Biochemist: The binder covers a patch of strand, helix and neighbouring loops on an AbrB/MazE/SpoVT family DNA-binding domain-containing protein from Streptomyces.

The target is: MEDKTPAPPRVVVDEPLDGRRRVLIDGADVGVVVSPDELRRLLHRAGVMEEDAPLDNPELIEWNGGGPDDWPAAPR

The starting binder, a nanobody, is: EVKLVESGGGLVQPGGSLRLSCAASGSTLSFYLMGWYRQTPGKQRDLVADILVVGKTNYGDSVKGRFTISRDNTKNTVYLQMNSLKPEDTAVYYCYGILAGDKEYWGQGTQVTVSS

Modelled complex:
């Protein structure tokens, strides 16, 4: 029987740094986003997520250093 | 500075083949989308093919079955294999790529001419 261990998440979102979060898709560093809206657009356009899908699906997205609601404003 | 540089264009007879390449320089990031548009004088720019970082491909109807897009993420390069070329494939072919944050980059274009 084949091992039924779930696949690792396709998307990794790194901890915020200066209001930016680095995004990896299948291990490829595709750059940074600054908001949940930018992330949704990126993942939809990259073909990994429907635009209205939740950002807190742990089978798809690994969140490091805070969850999908933890987007600190740019410092003033 | 990030730049996209096309190569491989030229003159070819009908039924022939060409392979276009587009390499990114000035960045270690992977474009989540890379692809090719083409334009003839007096016409709007048409999608030829694109490919996502995850490997999914998309083709314009007029080239499907004849053209194959691929990418090498380790070289940040996209390729377009063009087979069974027709005179209507004559155009300037533009490479493009999109990074996170929807930052778009375009090459300067390479001429492909299909003529006997």
């Amino acid at each position: 029987m084949e091992d039924k261990t779930p696949a690792p998440p396709r998307v990794v979102v790194d901890e915020p740094l200066d209001g930016r979060r680095r995004v990896l898709i299948d291990g490829a560093d595709v750059g940074v986003v600054v908001s949940p809206d930018e992330l949704r657009r990126l993942l939809h356009r990259a073909g990994v997520m429907e635009e209205d899908a939740p950002l807190d699906n742990p089978e798809l997205i690994e969140w490091n250093g805070g969850g999908p609601d933890d987007w600190p404003a740019a410092p003033r | 500075e990030v730049k996209l540089v096309e190569s491989g264009g030229g003159l070819v007879q009908p039924g022939g083949s060409l392979r276009l390449s587009c390499a990114a320089s000035g960045s270690t990031l992977s474009f989540y989308l890379m692809g090719w548009y083409r334009q003839t004088p007096g016409k709007q720019r048409d999608l030829v093919a694109d490919i996502l970082v995850v490997g999914k491909t998309n083709y314009g109807d007029s080239v499907k079955g004849r053209f194959t897009i691929s990418r090498d993420n380790t070289k940040n390069t996209v390729y377009l294999q063009m087979n069974s070329l027709k005179p209507e494939d004559t155009a300037v072919y533009y490479c493009y790529g999109i990074l996170a944050g929807d930052k778009e980059y375009w090459g300067q274009g390479t001429q492909v001419t299909v003529s006997s």

Structural biologist: Every structure and outcome we discuss is computed, not measured. Numbering runs sequentially along each chain, without an antibody scheme. Substitutions are always in the binder, and each design is compared with the running best, initially the starting sequence.

Biochemist: In CDR3, Ala100 hydrogen-bonds through its backbone to target Val30 and lies against Val30, Gly31 and Leu42. Leu99 grazes target Val30, and Gly101 grazes Val32 and Glu38. Gain, loss or no change from tryptophan in place of Leu99, asparagine in place of Ala100 and lysine in place of Gly101?

Structural biologist: A large predicted loss, with no reliable binding pose. Enlarging three consecutive residues may crowd the loop against the target.

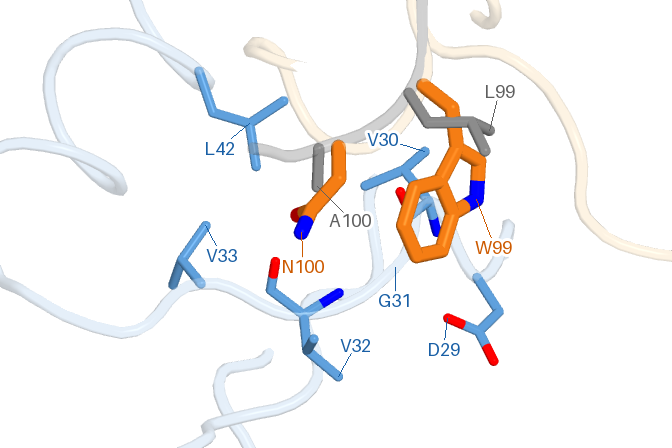
Tryptophan 99 and asparagine 100, overlaid on the earlier pose near target Val30, Gly31 and Leu42, with old side chains gray, new ones orange and target residues blue. Each close-up shows one of several predicted models, with close polar atoms joined by dashes; a bond that most other predictions lack is treated as absent in the text.

Biochemist: Tyr32 in CDR1 rests on the target helix at Leu42, Arg45 and Ala46; Ile98 has no steady contact. How does recognition change with asparagine in place of Tyr32, leucine in place of Ile98 and tyrosine in place of Leu99?

Structural biologist: Predicted recognition worsens sharply, and the binder cannot be placed confidently. Small, polar asparagine probably cannot cover the helix as the ring does.

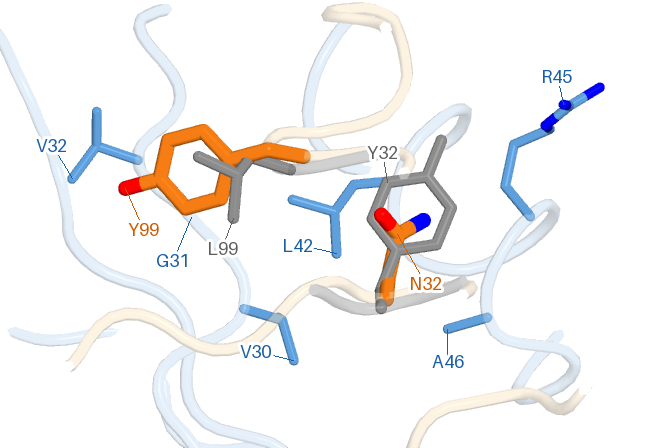
Asparagine 32 and tyrosine 99 near target Val30, Leu42, Arg45 and Ala46.

Biochemist: Ser30 makes a backbone hydrogen bond with target Asp29, and Val54 in CDR2 touches target Arg10. Is binding diminished with tyrosine in place of Ser30, lysine in place of Val54 and isoleucine in place of Leu99?

Structural biologist: Yes, predicted binding is greatly diminished, with no dependable pose. Lysine would bring positive charge near that arginine, though the bulky tyrosine could also matter.

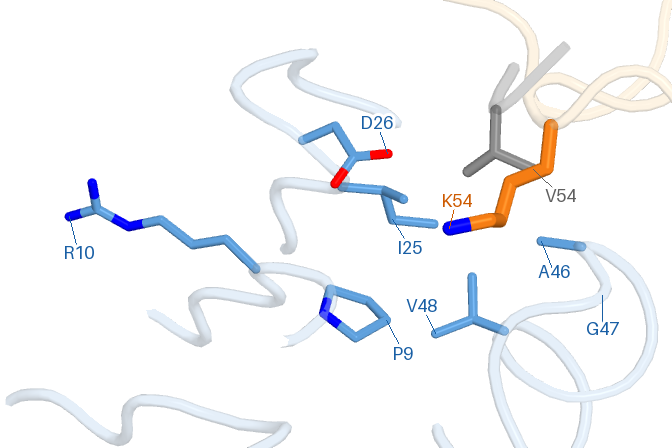
Lysine 54 near target Arg10, Ile25 and Asp26.

Biochemist: Leu33 has no steady contact. If we introduced isoleucine in place of Leu33, aspartate in place of the strand-bonded Ser30 and isoleucine in place of Gly101, should we expect improvement?

Structural biologist: No, expect a steep decline, without a trustworthy pose. Aspartate might repel target Asp29, and isoleucine might restrict a turn that glycine allows.

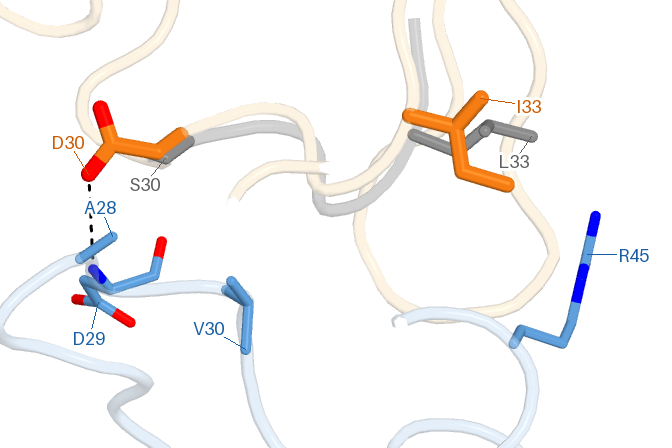
Aspartate 30 and isoleucine 33 with target Ala28, Asp29, Val30 and Arg45.

Biochemist: Leu52 in CDR2 sits against target Ala46. Gain, loss or no change from glutamine in place of Leu52, phenylalanine in place of Leu33 and proline in place of Leu99?

Structural biologist: A heavy predicted loss, with no convincing placement. A polar amide may suit alanine's methyl group poorly, and proline could distort CDR3.

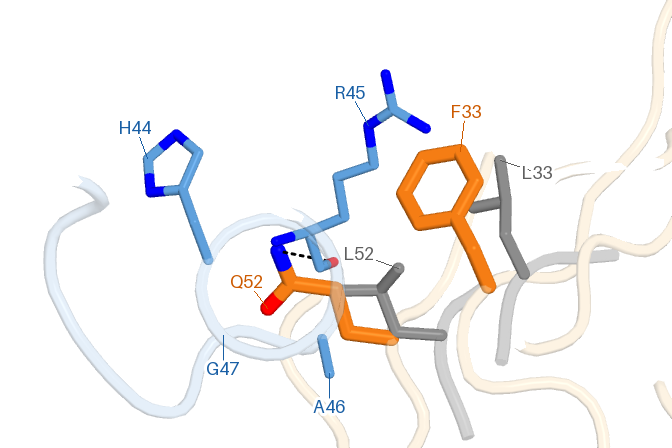
Glutamine 52 and phenylalanine 33 near target Arg45 and Ala46.

Biochemist: Beside Leu52, Val53 touches target Ile25, while Asp102 in CDR3 forms a salt bridge with target Arg41. How is recognition altered by isoleucine in place of Leu52, methionine in place of Val53 and alanine in place of Asp102?

Structural biologist: It is predicted to be far worse, and no pose is reliable. Alanine cannot make the salt bridge, a plausible cause, but the reshaped hydrophobic pair may contribute.

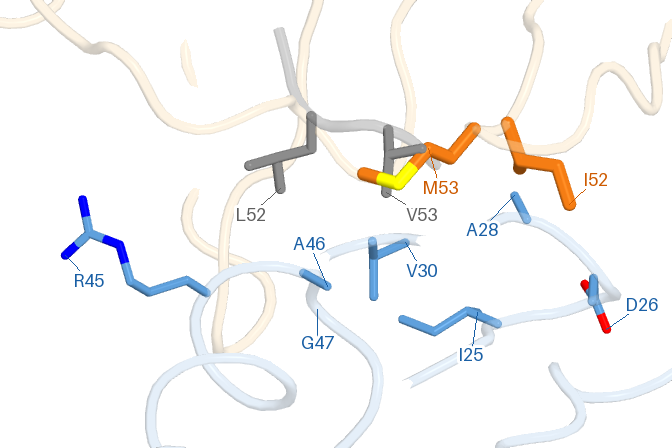
Methionine 53 and isoleucine 52 near target Ile25, Val30 and Ala46.

Biochemist: Leu29 in CDR1 lies on target Asp29 and Gly31, Ser30 bonds to that strand, and Val54 meets target Arg10. Is binding diminished with serine in place of Leu29, threonine in place of Ser30 and isoleucine in place of Val54?

Structural biologist: No, predicted binding is enhanced, and this becomes the running best. Ser29 and Val53 now touch target Val30. Thr30 keeps the hydrogen bond and adds target Ala28, while Ile54 reaches Gly47 as well as Arg10. These modest reshapings may give a closer fit, though none can be credited alone.

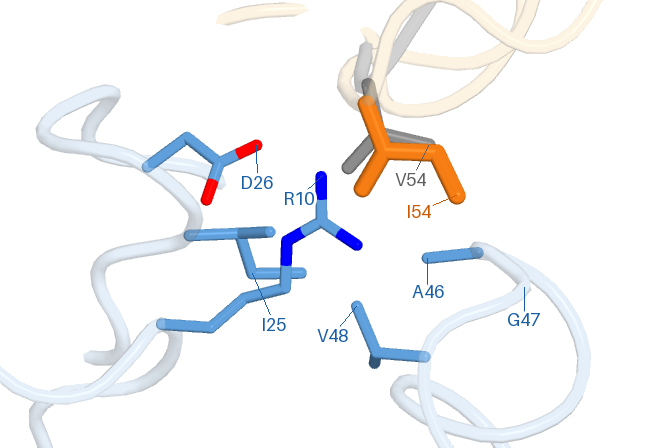
Isoleucine 54 near target Arg10, Ile25 and Gly47.

Biochemist: Tyr32 and Leu52 still lie on the target helix. Should we expect improvement from phenylalanine in place of Tyr32, methionine in place of Leu52 and lysine in place of Ile54?

Structural biologist: No, expect a severe decline, with no credible pose. Lysine near target Arg10 is again suspect, so we cannot conclude that the tyrosine hydroxyl is essential.

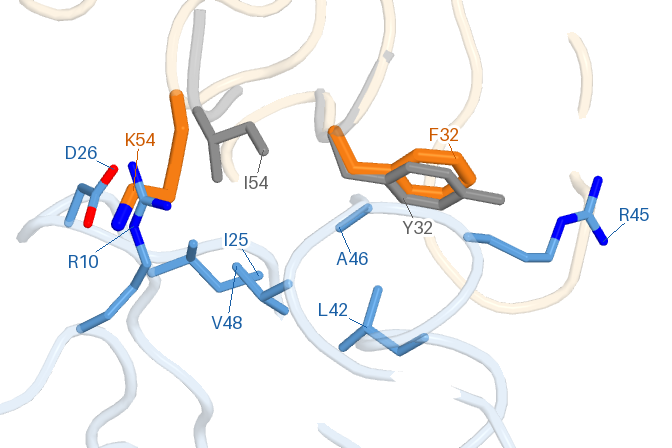
Lysine 54 and phenylalanine 32, overlaid on the earlier pose near target Arg10, Leu42 and Arg45.

Biochemist: Thr30 contacts target Ala28 and Asp29, Ile54 contacts Arg10 and Gly47, and Gly101 brushes Glu38. Gain, loss or no change from serine in place of Thr30, threonine in place of Ile54 and serine in place of Gly101?

Structural biologist: A predicted loss. Ser30 keeps the hydrogen bond but loses target Ala28, Thr54 only skims its neighbours, and Ser101 has no steady contact. Reduced nonpolar contact may be responsible.

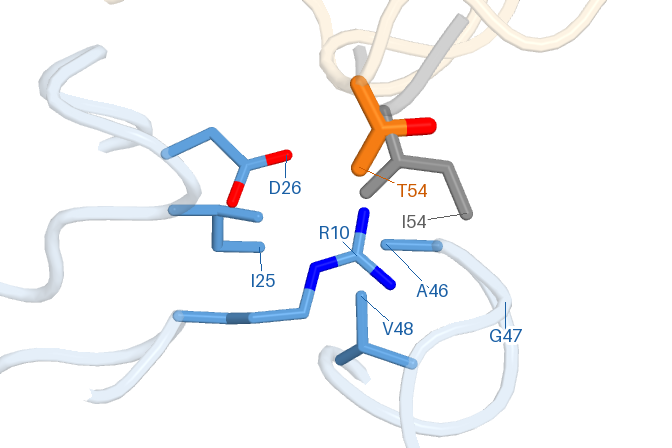
Threonine 54 near target Arg10, Ile25, Asp26 and Val48.

Biochemist: Phe31, Leu33 and Leu99 have no steady target contact in the running best. How does recognition change with proline in place of Phe31, tyrosine in place of Leu33 and aspartate in place of Leu99?

Structural biologist: Predicted recognition improves, making this the running best. None of the new residues touches the target steadily. Ser29 gains target Asp29, while Thr30, Ile54 and Asp102 lose packing against Ala28, Arg10 and Arg45 respectively. The contacts don't explain the gain; perhaps the loops are better shaped.

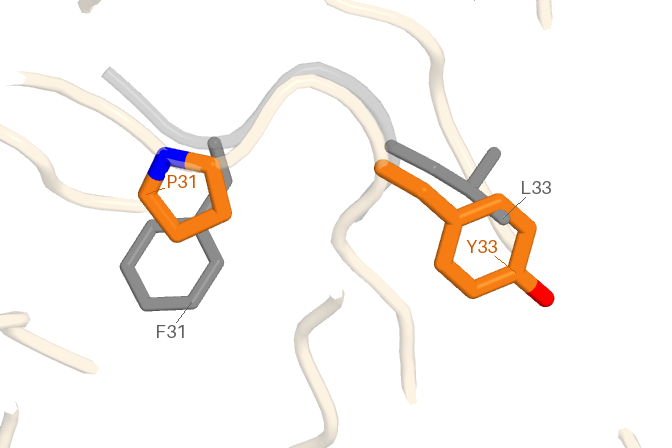
Proline 31 and tyrosine 33, with no target residue close enough to be drawn.

Biochemist: Ser29 now touches target Asp29 and Val30, Tyr32 covers the helix, and Ala100 meets target Gly31 and Leu42. Is binding diminished with threonine in place of Ser29, valine in place of Tyr32 and phenylalanine in place of Ala100?

Structural biologist: Yes, it is predicted to be diminished. Yet all three keep their partners and add target Gly31, Val30 and Val32 respectively. Ile54 regains target Arg10 and Ile98 reaches Arg45, while framework Asn73 loses Ala28. Touching more residues need not mean fitting better; the binder may be shifted.

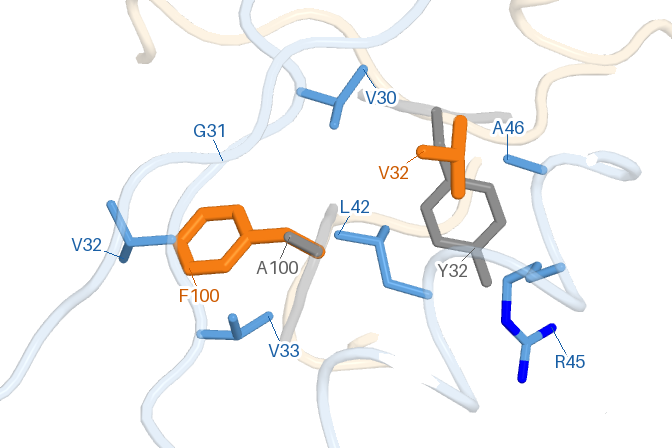
Phenylalanine 100 and valine 32 near target Gly31, Val32, Leu42 and Arg45.

Biochemist: Thr30 bonds to target Asp29, Tyr32 lies against Arg45, and Ile54 touches Gly47. Should we expect improvement from valine in place of Thr30, arginine in place of Tyr32 and valine in place of Ile54?

Structural biologist: No, expect a large decline, with the pose uncertain. The new arginine may be repelled by target Arg45.

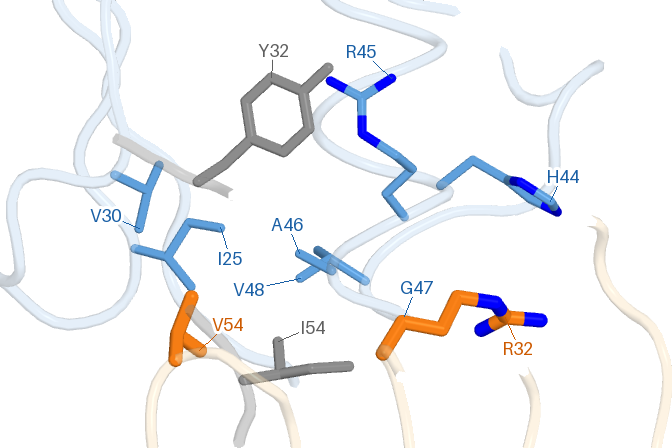
Valine 54 and arginine 32 near target Arg45, Ala46 and Gly47.

Biochemist: With Ser29 and Thr30 on the target strand and Ile54 on its loop, is it gain, loss or no change from asparagine in place of Ser29, isoleucine in place of Thr30 and valine in place of Ile54?

Structural biologist: A large predicted loss. Asn29 adds target Gly31, Ile30 keeps the hydrogen bond, and Val54 trades Gly47 for Arg10. Those contacts offer no clear explanation, though larger side chains may sit awkwardly along the strand.

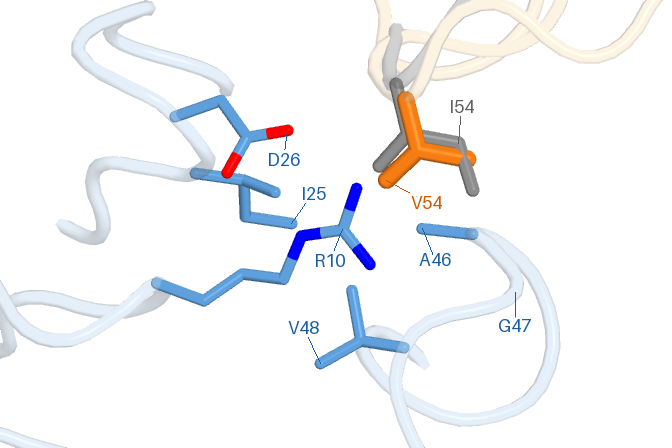
Valine 54 near target Arg10, Ile25 and Gly47.

Biochemist: Ile54 touches target Gly47, whereas Asp99 and Gly101 lack steady contacts. How is recognition altered by threonine in place of Ile54, serine in place of Asp99 and serine in place of Gly101?

Structural biologist: Predicted recognition is essentially unchanged, and the running best stays. Thr54 only skims the target, Ser99 has no steady contact, and Ser101 brushes target Glu38. Thr54 and Ser101 also appeared in the design that restored Ser30, so that reversion may have caused its loss, although the backgrounds differ.

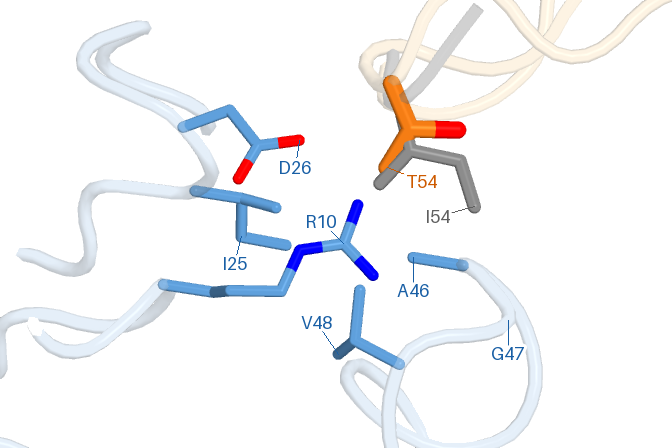
Threonine 54 near target Arg10, Ala46 and Val48.

Biochemist: Ser29 lies on target Asp29 and Val30, Leu52 on Ala46, and Ala100 on Gly31 and Leu42. Is binding diminished with arginine in place of Ser29, arginine in place of Leu52 and lysine in place of Ala100?

Structural biologist: Yes, drastically in the prediction, which finds no secure pose. Long, positive side chains probably suit this largely nonpolar, arginine-bordered patch poorly.

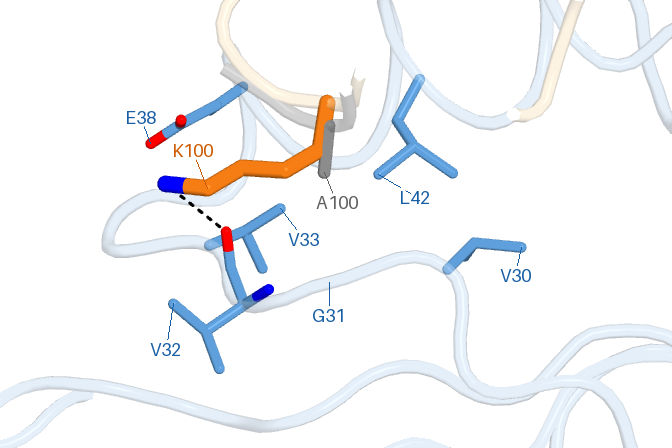
Lysine 100 near target Gly31, Glu38 and Leu42.

Biochemist: Thr30 bonds to target Asp29, Val53 touches Ile25 and Val30, and Ile54 meets Gly47. Should we expect improvement from phenylalanine in place of Thr30, isoleucine in place of Val53 and proline in place of Ile54?

Structural biologist: No, expect a pronounced decline. Phe30 and Ile53 keep those contacts, while Pro54 moves to target Ala46. Proline may strain CDR2, or the ring may be too bulky.

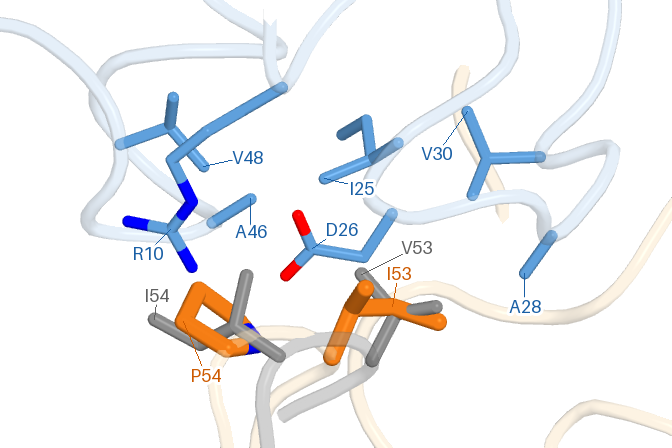
Proline 54 and isoleucine 53 near target Ile25, Val30 and Ala46.

Biochemist: Which design is best overall?

Structural biologist: The one carrying Ser29, Thr30, Pro31, Tyr33, Ile54 and Asp99. It is predicted to bind far better than the start, with moderate confidence in its interface.

Its sequence is: EVKLVESGGGLVQPGGSLRLSCAASGSTSTPYYMGWYRQTPGKQRDLVADILVIGKTNYGDSVKGRFTISRDNTKNTVYLQMNSLKPEDTAVYYCYGIDAGDKEYWGQGTQVTVSS

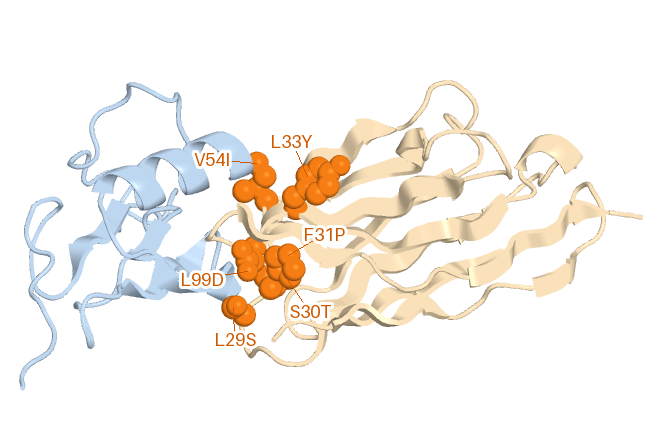
The final complex, with the target pale blue, the binder pale orange and the substituted side chains as orange spheres.

Biochemist: So what does this target want from a binder?

Structural biologist: Along the target strand, the predictions favor small residues: Ser29 against Asp29 and Val30, Thr30 backbone-bonded to Asp29, and Ala100 against Gly31 and the helix's Leu42. Framework Asn73 touches target Ala28.

On the target helix, they favor Tyr32 across Leu42, Arg45 and Ala46, Leu52 on Ala46, and an acidic Asp102 pairing with Arg41 and Arg45. Val53 supplies hydrophobic contact with target Ile25 and Val30. Ile54 meets target Gly47, though threonine can be tolerated there.

Since substitutions always came in groups, these preferences are inferences. The predictions favor avoiding added positive charge, bulk at binder positions 29, 30 and 100, and loss of Tyr32 or Asp102. They also reward attention to loop residues that never steadily touch the target.